# Fitting an antibody Fv to a cyclin-dependent kinase regulatory subunit

The surface covered by this antibody Fv took in a tyrosine-rich sheet, a neighbouring acidic loop and the C-terminal tail of its target, a eukaryotic cyclin-dependent kinase regulatory subunit. Every structure and every verdict on binding here was computed, not measured.

Target sequence: MSVDDIRYSDKYYDDVYEYRHVILPKEISRKDPKDHLLSEEEWRALGIQMSPGWIHYHRHAPEPNILLFRREHHGNVPKDAL

Starting Fv: VH: EVQLVQSGAEVKKPGASVKVSCKASGYTSTSKLRHWVRQAPGQGLEWIGGIATNNGLTKYRRKFQGRVTMTADTSTSTVYMELSSLRSEDTAVYYCTRGLVGYPLNGFAYWGQGTLVTVSS VL: DVQVTQSPSSLSASVGDRVTITCRSSQSIDLLYAIPQLSWYLHKPGKAPQLLIYGLTSRASGVPDRFSGSGSGTDFTLTISSLQPEDFATYYCLQKSKKPSTFGQGTKVEIK

Predicted starting complex, target first:
Amino acid sequence: MSVDDIRYSDKYYDDVYEYRHVILPKEISRKDPKDHLLSEEEWRALGIQMSPGWIHYHRHAPEPNILLFRREHHGNVPKDAL
Amino acid sequence: EVQLVQSGAEVKKPGASVKVSCKASGYTSTSKLRHWVRQAPGQGLEWIGGIATNNGLTKYRRKFQGRVTMTADTSTSTVYMELSSLRSEDTAVYYCTRGLVGYPLNGFAYWGQGTLVTVSS
Amino acid sequence: DVQVTQSPSSLSASVGDRVTITCRSSQSIDLLYAIPQLSWYLHKPGKAPQLLIYGLTSRASGVPDRFSGSGSGTDFTLTISSLQPEDFATYYCLQKSKKPSTFGQGTKVEIK
Repeated sequence: MSVDDIRYSDKYYDDVYEYRHVILPKEISRKDPKDHLLSEEEWRALGIQMSPGWIHYHRHAPEPNILLFRREHHGNVPKDAL
Repeated sequence: EVQLVQSGAEVKKPGASVKVSCKASGYTSTSKLRHWVRQAPGQGLEWIGGIATNNGLTKYRRKFQGRVTMTADTSTSTVYMELSSLRSEDTAVYYCTRGLVGYPLNGFAYWGQGTLVTVSS
Repeated sequence: DVQVTQSPSSLSASVGDRVTITCRSSQSIDLLYAIPQLSWYLHKPGKAPQLLIYGLTSRASGVPDRFSGSGSGTDFTLTISSLQPEDFATYYCLQKSKKPSTFGQGTKVEIK
């Protein structure tokens, strides 16, 4: 029940953004207010550890412990976007 | 506001080629991906392939590999799909489509009106 | 390639009925801890397909709340809670989690 229980998905892409999910254990998810999208300071305070630039952009209502992140990749469109 | 407008219906003989165009208009500032999907009479939807318009990267379903070529003209916001060595089973409505940008759980949100290609002797 | 099989192939229902369509993939399309990239489409003769549901559960803009999606692993469901006359159509699921993207074969819903 520690930050070690936070799970990070592999990255996936469209032509503008790279994406990942972060899945919070129950104890950490209770600390998430869930009434707004989290700032970087807020999601780092939950124990999430990622490089800079990730934006919490959406909540998956059926599974509120899943946080959805995106970041512009500024590169060529990756092949797996197709 | 986004519209995908396709070229008109085509009638072709077996062995010929067809080139279908798809022009994007309206709000186009973000997505560079275009996909092609077809539906033959009495059949379901079938993904053919896709193209990234900014660099020409393509991916085709294996059954079309070697017969399909997708290209893009960014100056006109138009993509093309050319299908060669046509057979009667290539008779179908061909759609261009694109997904939602900025949403990783993408579906195909925008569709062209479709282009009927008929292959008959 | 991942095969996607819909059931039933067709059904008849009355206005107001609850309709359930299933989509089964030949292998799991869950990414590790991820939401499947599964979407549902409505297709009527002479019209382009219309996106109903993306990301397994999210309704596309303008889609009524009588449409909902659910599922995990290999089994996915589209539910129409109260069928309306405009809902007769053929419905398709699409998986984009495992490339190449693949459509189900379709389910025709006929209104009595």

Numbering runs sequentially along each chain, and residues not assigned to the heavy or light chain are the target's.

## Mutant 1

Heavy-chain Leu33Asp + Pro104Gly with light-chain Tyr33Ser + Gln37His registered as a predicted affinity loss. The mutant could not be placed reliably on the target. In the parent, heavy-chain Leu33 had rested against Asp15, Ala81 and Leu82, and light-chain Tyr33 against Arg7 and Ile23. Removing both large side chains while putting an acid beside Asp15 may have been too costly.

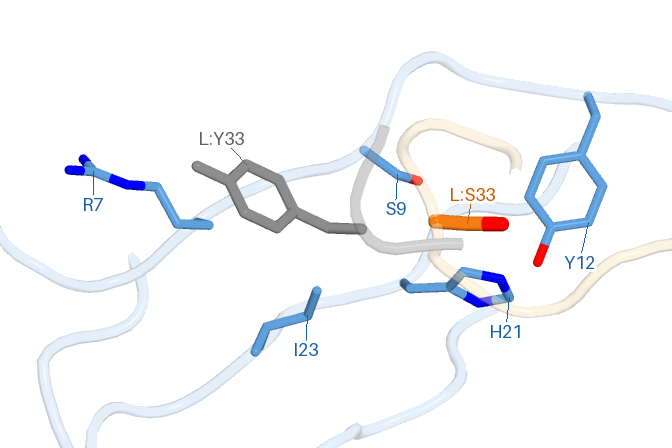
Light-chain Tyr33Ser is laid onto the parent's pose, with the old side chain gray, the new one orange, and target residues including Arg7 and Ile23 blue. Dashes in these pictures mark polar contacts in a single prediction; the text goes by what most predictions agree on, which may be fewer bonds.

## Mutant 2

Heavy-chain Thr30Ala + Asn55Pro + Tyr103Arg with light-chain Tyr33Ile appeared to leave predicted binding about the same, so the parent stayed. Light-chain Ile33 lost the tyrosine's hydrogen bond to Arg7 but lay against Arg7, Ser9 and Ile23. Heavy-chain Pro55 met Asn76, and heavy-chain Arg103 made a backbone hydrogen bond to Tyr19. Gains and losses may have cancelled.

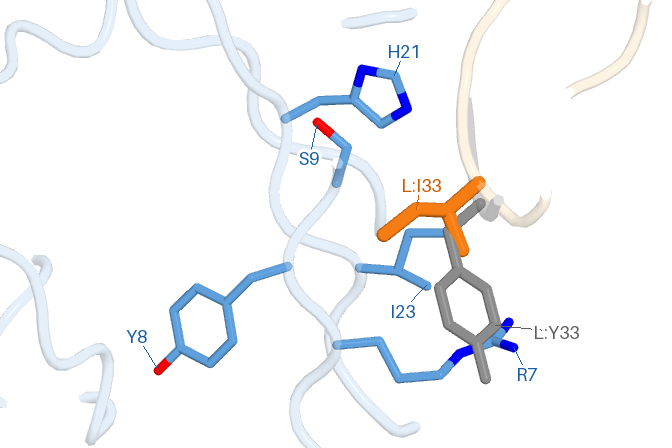
Light-chain Tyr33Ile is shown beside Arg7, Ser9 and Ile23.

## Mutant 3

Consider heavy-chain Gly102Leu + Pro104Tyr with light-chain Ile35Gln + Lys99Tyr. They hurt predicted binding, and no dependable pose emerged. The parent's heavy-chain Gly102 had made backbone hydrogen bonds to Asp14, Tyr19 and Arg70, a close approach that bulkier residues probably obstructed. Light-chain Gln35 also put a polar group where isoleucine had met Ile66 and Leu68.

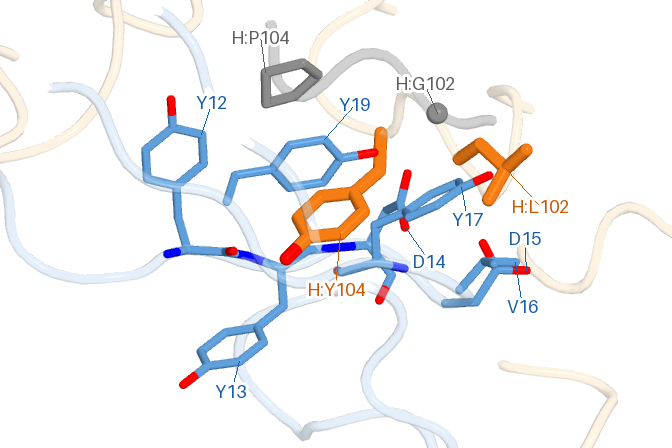
Heavy-chain Gly102Leu + Pro104Tyr are laid onto the parent's pose near Tyr12, Asp14 and Tyr19.

## Mutant 4

Following heavy-chain Ala52Val + Pro104Gly, the complex was predicted to be more stable, and this mutant became the parent. In CDR-H2, heavy-chain Val52 kept alanine's contact with Val77 and also reached Leu82, bridging two nonpolar side chains of the tail. Heavy-chain Gly104 gave up most of proline's packing against Tyr12, Tyr19 and Tyr57, but may have let CDR-H3 settle more easily. Neither edit was tested alone.

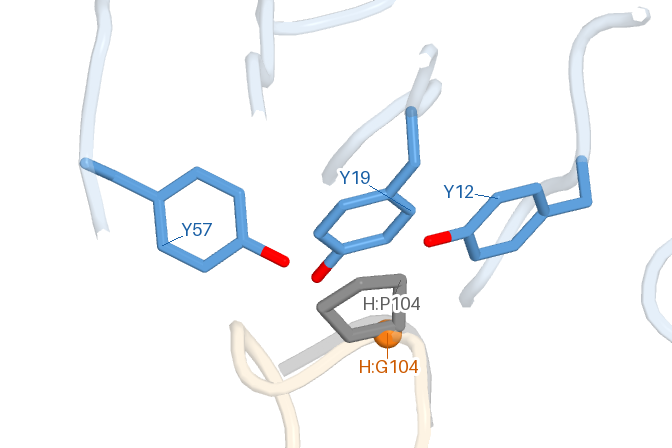
Heavy-chain Pro104Gly is shown with Tyr12, Tyr19 and Tyr57.

## Mutant 5

With heavy-chain Gly104Pro + light-chain Tyr33Gln, the Fv ranked below the parent in predicted binding. Proline regained its tyrosine contacts, but light-chain Gln33 left Arg7 and Ile23 and only grazed Ser9, Asp10 and Tyr12. A stiffer CDR-H3, the lost aromatic packing in CDR-L1, or both could have been responsible.

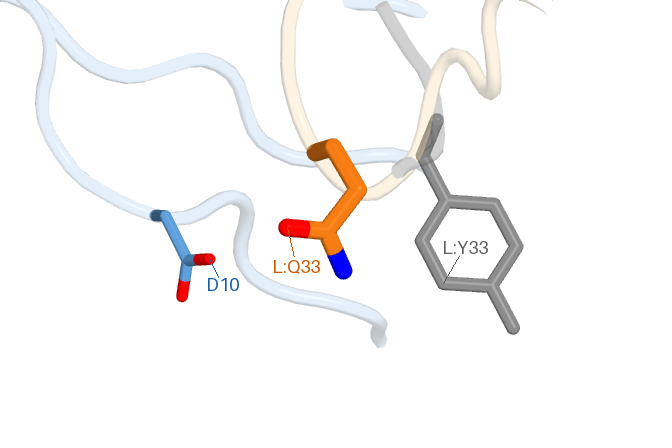
Light-chain Tyr33Gln is shown near Asp10, with the parent laid onto the new pose.

## Mutant 6

Heavy-chain Tyr103Ser came up as a predicted affinity gain and was kept. The backbone hydrogen bond to Tyr19 survived, so it had not needed the ring. Elsewhere, heavy-chain Lys32, Asn54 and Asn106 picked up His73, His74 and Asp14 respectively, while light-chain Ile35 let go of His21 and Ile66. The smaller side chain perhaps allowed the heavy chain to seat better.

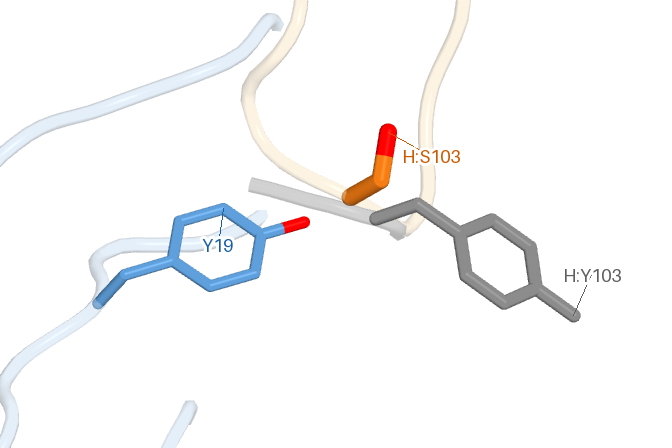
Heavy-chain Tyr103Ser is shown beside Tyr19.

## Mutant 7

Heavy-chain Lys32Arg + Arg34Ile with light-chain Tyr33Asp + Ile35Leu appeared to improve modelled binding, and all four were carried forward. Light-chain Asp33 exchanged packing against His21 and Ile23 for a salt bridge with Arg7. Light-chain Leu35 reached His21, His60 and Leu68, where isoleucine had lost its hold. Heavy-chain Arg32 hydrogen-bonded to the Asp15 backbone, while heavy-chain position 34 stayed off the target. The credit could not be divided.

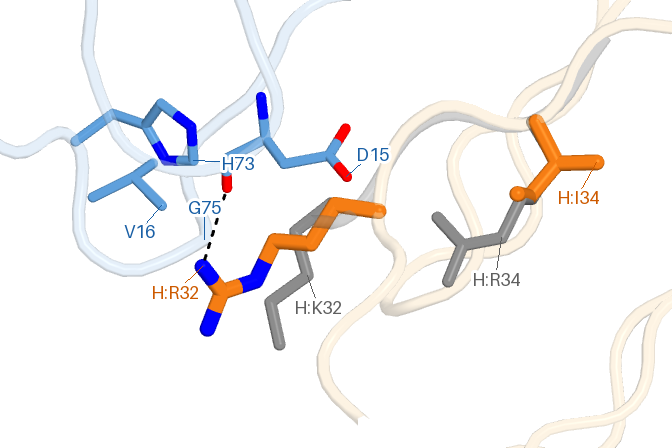
Heavy-chain Lys32Arg + Arg34Ile are shown with Asp15, His73 and Gly75, the parent laid onto the new pose.

## Mutant 8

Take heavy-chain Asn106Tyr with light-chain Asp33Asn + Ser58Thr + Pro100Gly. They helped predicted binding and gave the next parent. The edited residues hardly explained this: the Arg7 salt bridge disappeared, and none of the four more than brushed the target. The benefit may have been indirect, since light-chain Leu32 now paired its backbone with that of Asp10, light-chain Ala34 met Tyr12, and heavy-chain Lys59 bonded to the Lys79 backbone.

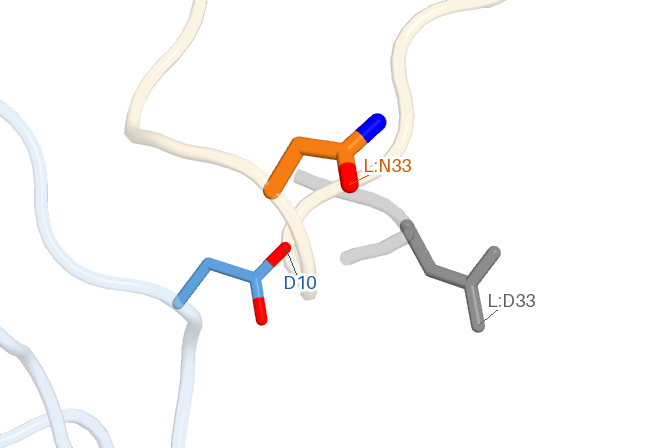
Light-chain Asp33Asn is shown near Asp10, with the parent laid onto the new pose.

## Mutant 9

Following light-chain Ser97Thr, the modelled complex was about as stable as before, and the edit was not kept. Neither residue made lasting contact with the target from this CDR-L3 position, so the extra methyl group presumably had little to act on.

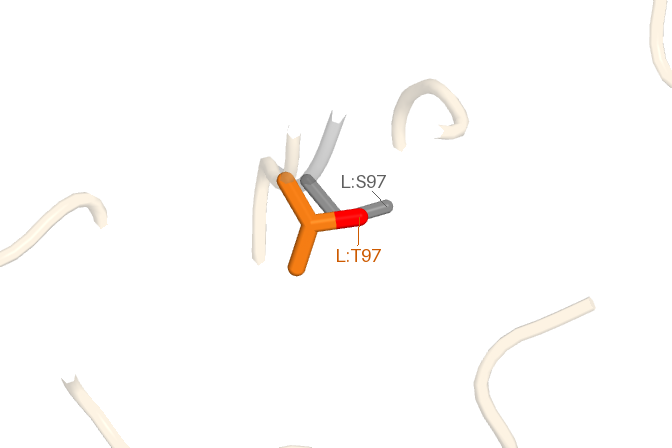
Light-chain Ser97Thr is shown with no target residue close enough to draw.

## Mutant 10

With heavy-chain Leu33Tyr + Ile51Lys, the Fv fell far below the parent in predicted binding. Heavy-chain Tyr33 kept the backbone bond to Asp15 but lost Ala81, and heavy-chain His35 and Val52 lost Leu82 and Val77 respectively. The ring may have displaced the tail. Heavy-chain position 51 only skimmed Leu82 either way, though a charge there could have disturbed the antibody's own packing.

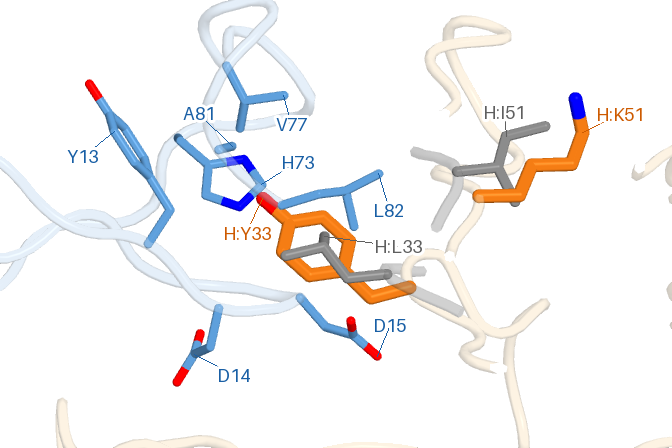
Heavy-chain Leu33Tyr + Ile51Lys are shown with Asp15, Val77, Ala81 and Leu82.

## Mutant 11

Heavy-chain Val52Trp + Ser103Tyr registered as a large predicted affinity loss. Tryptophan touched more of the target than valine had, adding Tyr13, Asp14, Asp15 and Ala81, but heavy-chain Leu33 lost Asp14 and Ala81, as though crowded out. Heavy-chain Tyr103 kept its backbone bonds, yet it reversed the favorable edit of mutant 6 and probably shared the blame.

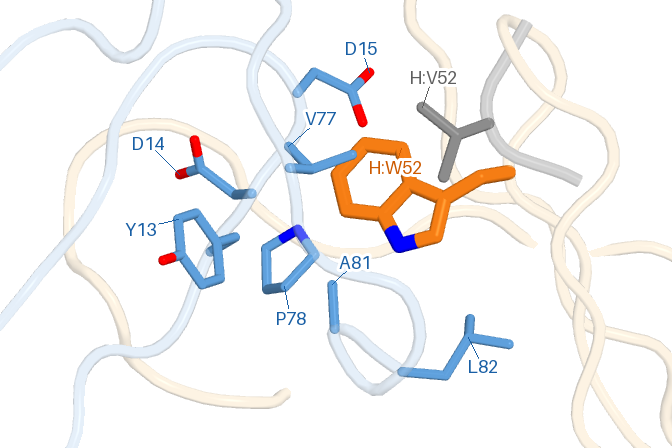
Heavy-chain Val52Trp is shown among Asp14, Val77, Ala81 and Leu82.

## Mutant 12

Heavy-chain Leu33Val appeared to impair predicted binding severely. The backbone hydrogen bond to Asp15 remained, but packing against Asp14, Ala81 and Leu82 vanished, as did a bond from heavy-chain Ser29 to Asp15. Valine is also nonpolar, so this single edit suggested that length mattered: leucine could span the acidic loop and the tail, whereas valine fell short.

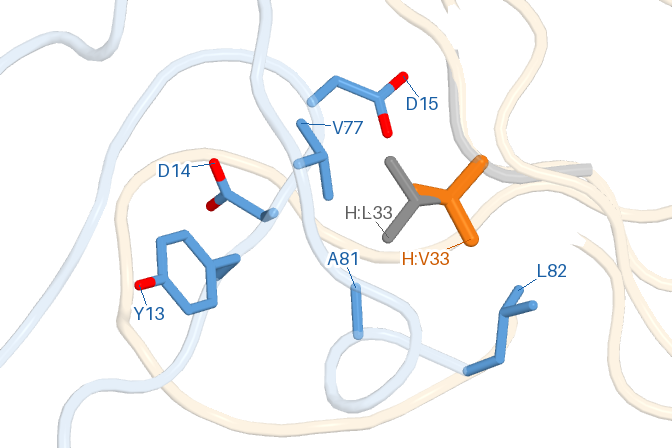
Heavy-chain Leu33Val is shown with Asp14, Asp15, Ala81 and Leu82.

## Mutant 13

Consider heavy-chain Gly104Ser + light-chain Leu35Thr. They hurt predicted binding badly. Serine contacted Tyr12, Tyr19 and Tyr57 but lacked glycine's backbone bond to Tyr19, and heavy-chain Ser103 lost its own to Tyr57. The shorter, more polar threonine left His21 and Leu68 for Tyr12. The new contacts apparently could not replace the backbone bonds and nonpolar packing.

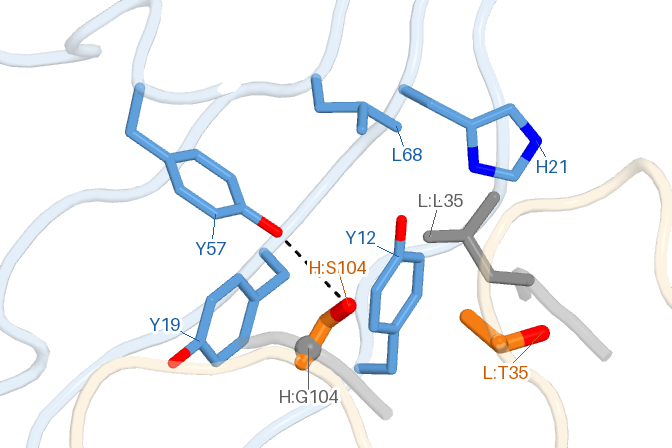
Heavy-chain Gly104Ser + light-chain Leu35Thr are shown with Tyr12, Tyr19, His21, Tyr57 and Leu68.

## Mutant 14

Following heavy-chain Gly102Gln + light-chain Lys98Ala, the computed complex was much less stable. Glutamine kept the backbone bonds to Asp14 and Arg70 and leaned on Tyr17, but lost Tyr19. Alanine removed the salt bridge between CDR-L3 and Asp10. Either loss could have mattered.

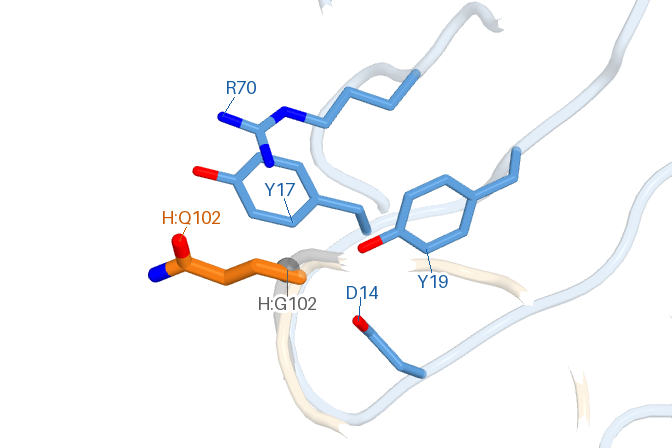
Heavy-chain Gly102Gln is shown with Asp14, Tyr17, Tyr19 and Arg70.

## Mutant 15

With heavy-chain Gly102Ala + light-chain Gly100Tyr, the Fv was expected to bind far more weakly than the parent. Alanine lost the bonds to Tyr19 and Arg70, meeting Asp15, Val16 and Tyr17 instead, so even a methyl group may have shifted the loop. The tyrosine gave up a faint touch on Leu82, and its bulk could also have contributed.

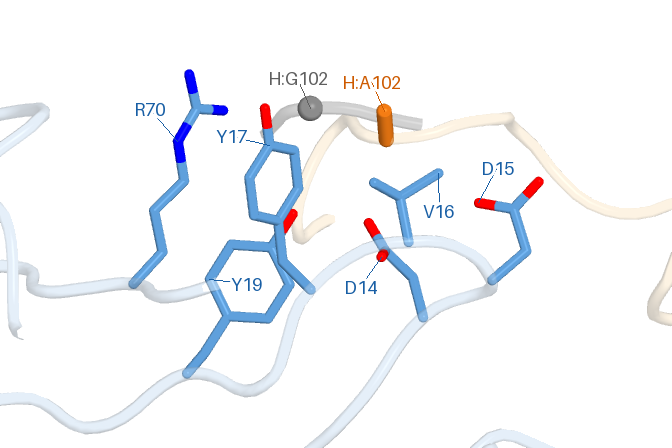
Heavy-chain Gly102Ala is shown with Asp14, Val16, Tyr19 and Arg70.

## Mutant 16

Heavy-chain Leu57Glu + Val101Ile came up as a predicted affinity loss. Isoleucine covered the same stretch as valine, Asp14 through Tyr17. Glutamate lost leucine's contact with Pro78 and made no salt bridge to nearby Lys79, which made it the likelier cause, though it was not tested alone.

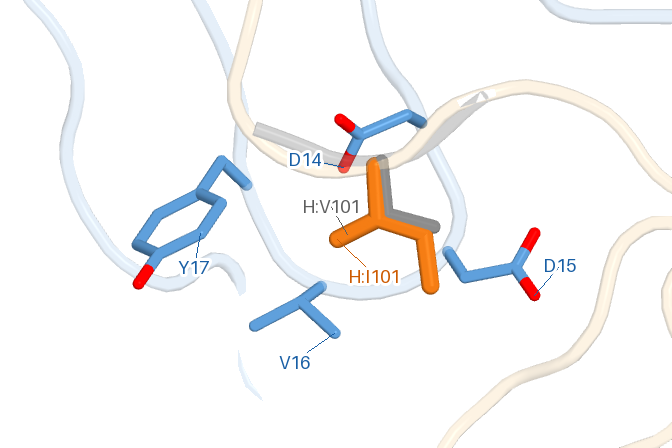
Heavy-chain Val101Ile is shown against Asp14, Asp15, Val16 and Tyr17.

## Mutant 17

Heavy-chain Leu100Pro + light-chain Gln37Arg appeared to improve predicted binding, and both were kept. Direct contacts offered no explanation: proline grazed Asp14 as leucine had, and light-chain position 37 remained without a steady partner. Proline may have stiffened CDR-H3 in a useful shape, and light-chain Asn33 gained a hydrogen bond to Asp10.

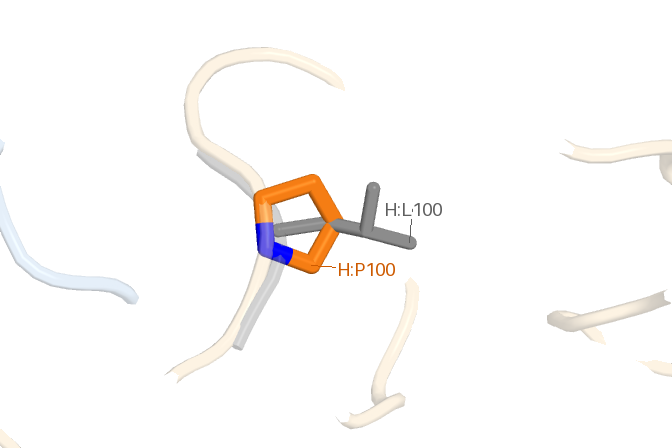
Heavy-chain Leu100Pro is shown with no target residue near enough to draw.

## Mutant 18

Take heavy-chain Val52Ala with light-chain Leu31Pro + Thr57Ser + Gly100Pro. They hurt predicted binding greatly. Alanine held Val77 but no longer reached Leu82. Light-chain Pro31 lost the backbone bond to His21, perhaps because proline restricts the backbone and has no amide hydrogen. The other two edits changed only glancing contacts at their own positions.

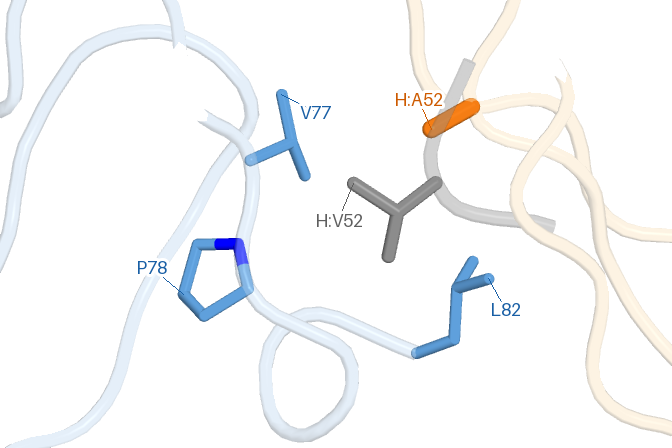
Heavy-chain Val52Ala is shown with Val77, Pro78 and Leu82.

## What the predictions favored

The best design was mutant 17, predicted to bind far better than the start. It carried heavy-chain Lys32Arg + Arg34Ile + Ala52Val + Leu100Pro + Tyr103Ser + Pro104Gly + Asn106Tyr and light-chain Tyr33Asn + Ile35Leu + Gln37Arg + Ser58Thr + Pro100Gly.

Final Fv: VH: EVQLVQSGAEVKKPGASVKVSCKASGYTSTSRLIHWVRQAPGQGLEWIGGIVTNNGLTKYRRKFQGRVTMTADTSTSTVYMELSSLRSEDTAVYYCTRGPVGSGLYGFAYWGQGTLVTVSS VL: DVQVTQSPSSLSASVGDRVTITCRSSQSIDLLNALPRLSWYLHKPGKAPQLLIYGLTTRASGVPDRFSGSGSGTDFTLTISSLQPEDFATYYCLQKSKKGSTFGQGTKVEIK

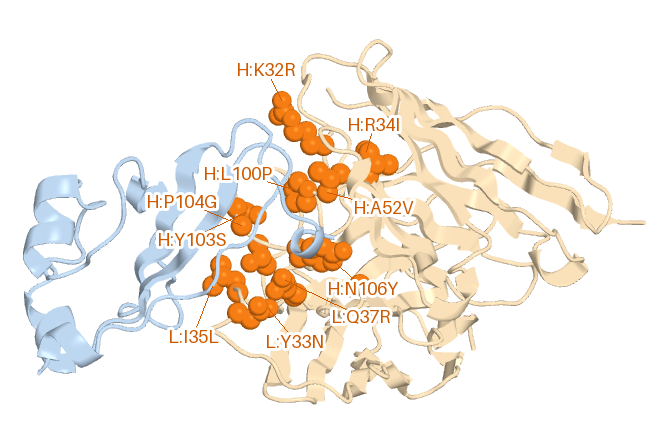
The final complex is shown with the target pale blue, the binder pale orange and side chains that differ from the start as orange spheres.

Against the sheet and acidic loop, the predictions favored small residues that let the CDR-H3 backbone do the bonding. Heavy-chain Gly102, Ser103 and Gly104 together engaged Asp14, Tyr19, Tyr57 and Arg70, while heavy-chain Arg32 and Arg98 held Asp15.

At the tail, they favored nonpolar side chains of moderate size: heavy-chain Leu33 and Val52 around Val77 and Leu82, and probably heavy-chain Leu57 on Pro78. In CDR-L1, the preferred arrangement put light-chain Leu35 on His21 and Leu68, with backbone bonds from light-chain Leu31 and Leu32 to His21 and Asp10. Light-chain position 33 was more tolerant, ending as an asparagine bonded to Asp10.

The predictions argued most directly against shortening heavy-chain Leu33 or keeping tyrosine at heavy-chain 103. Combined edits also cautioned against any side chain at heavy-chain 102 or 104, aromatic bulk at heavy-chain 33 or 52, and polar residues at light-chain 35. Extra contacts tended not to pay when they displaced the backbone bonds or the packing around the tail.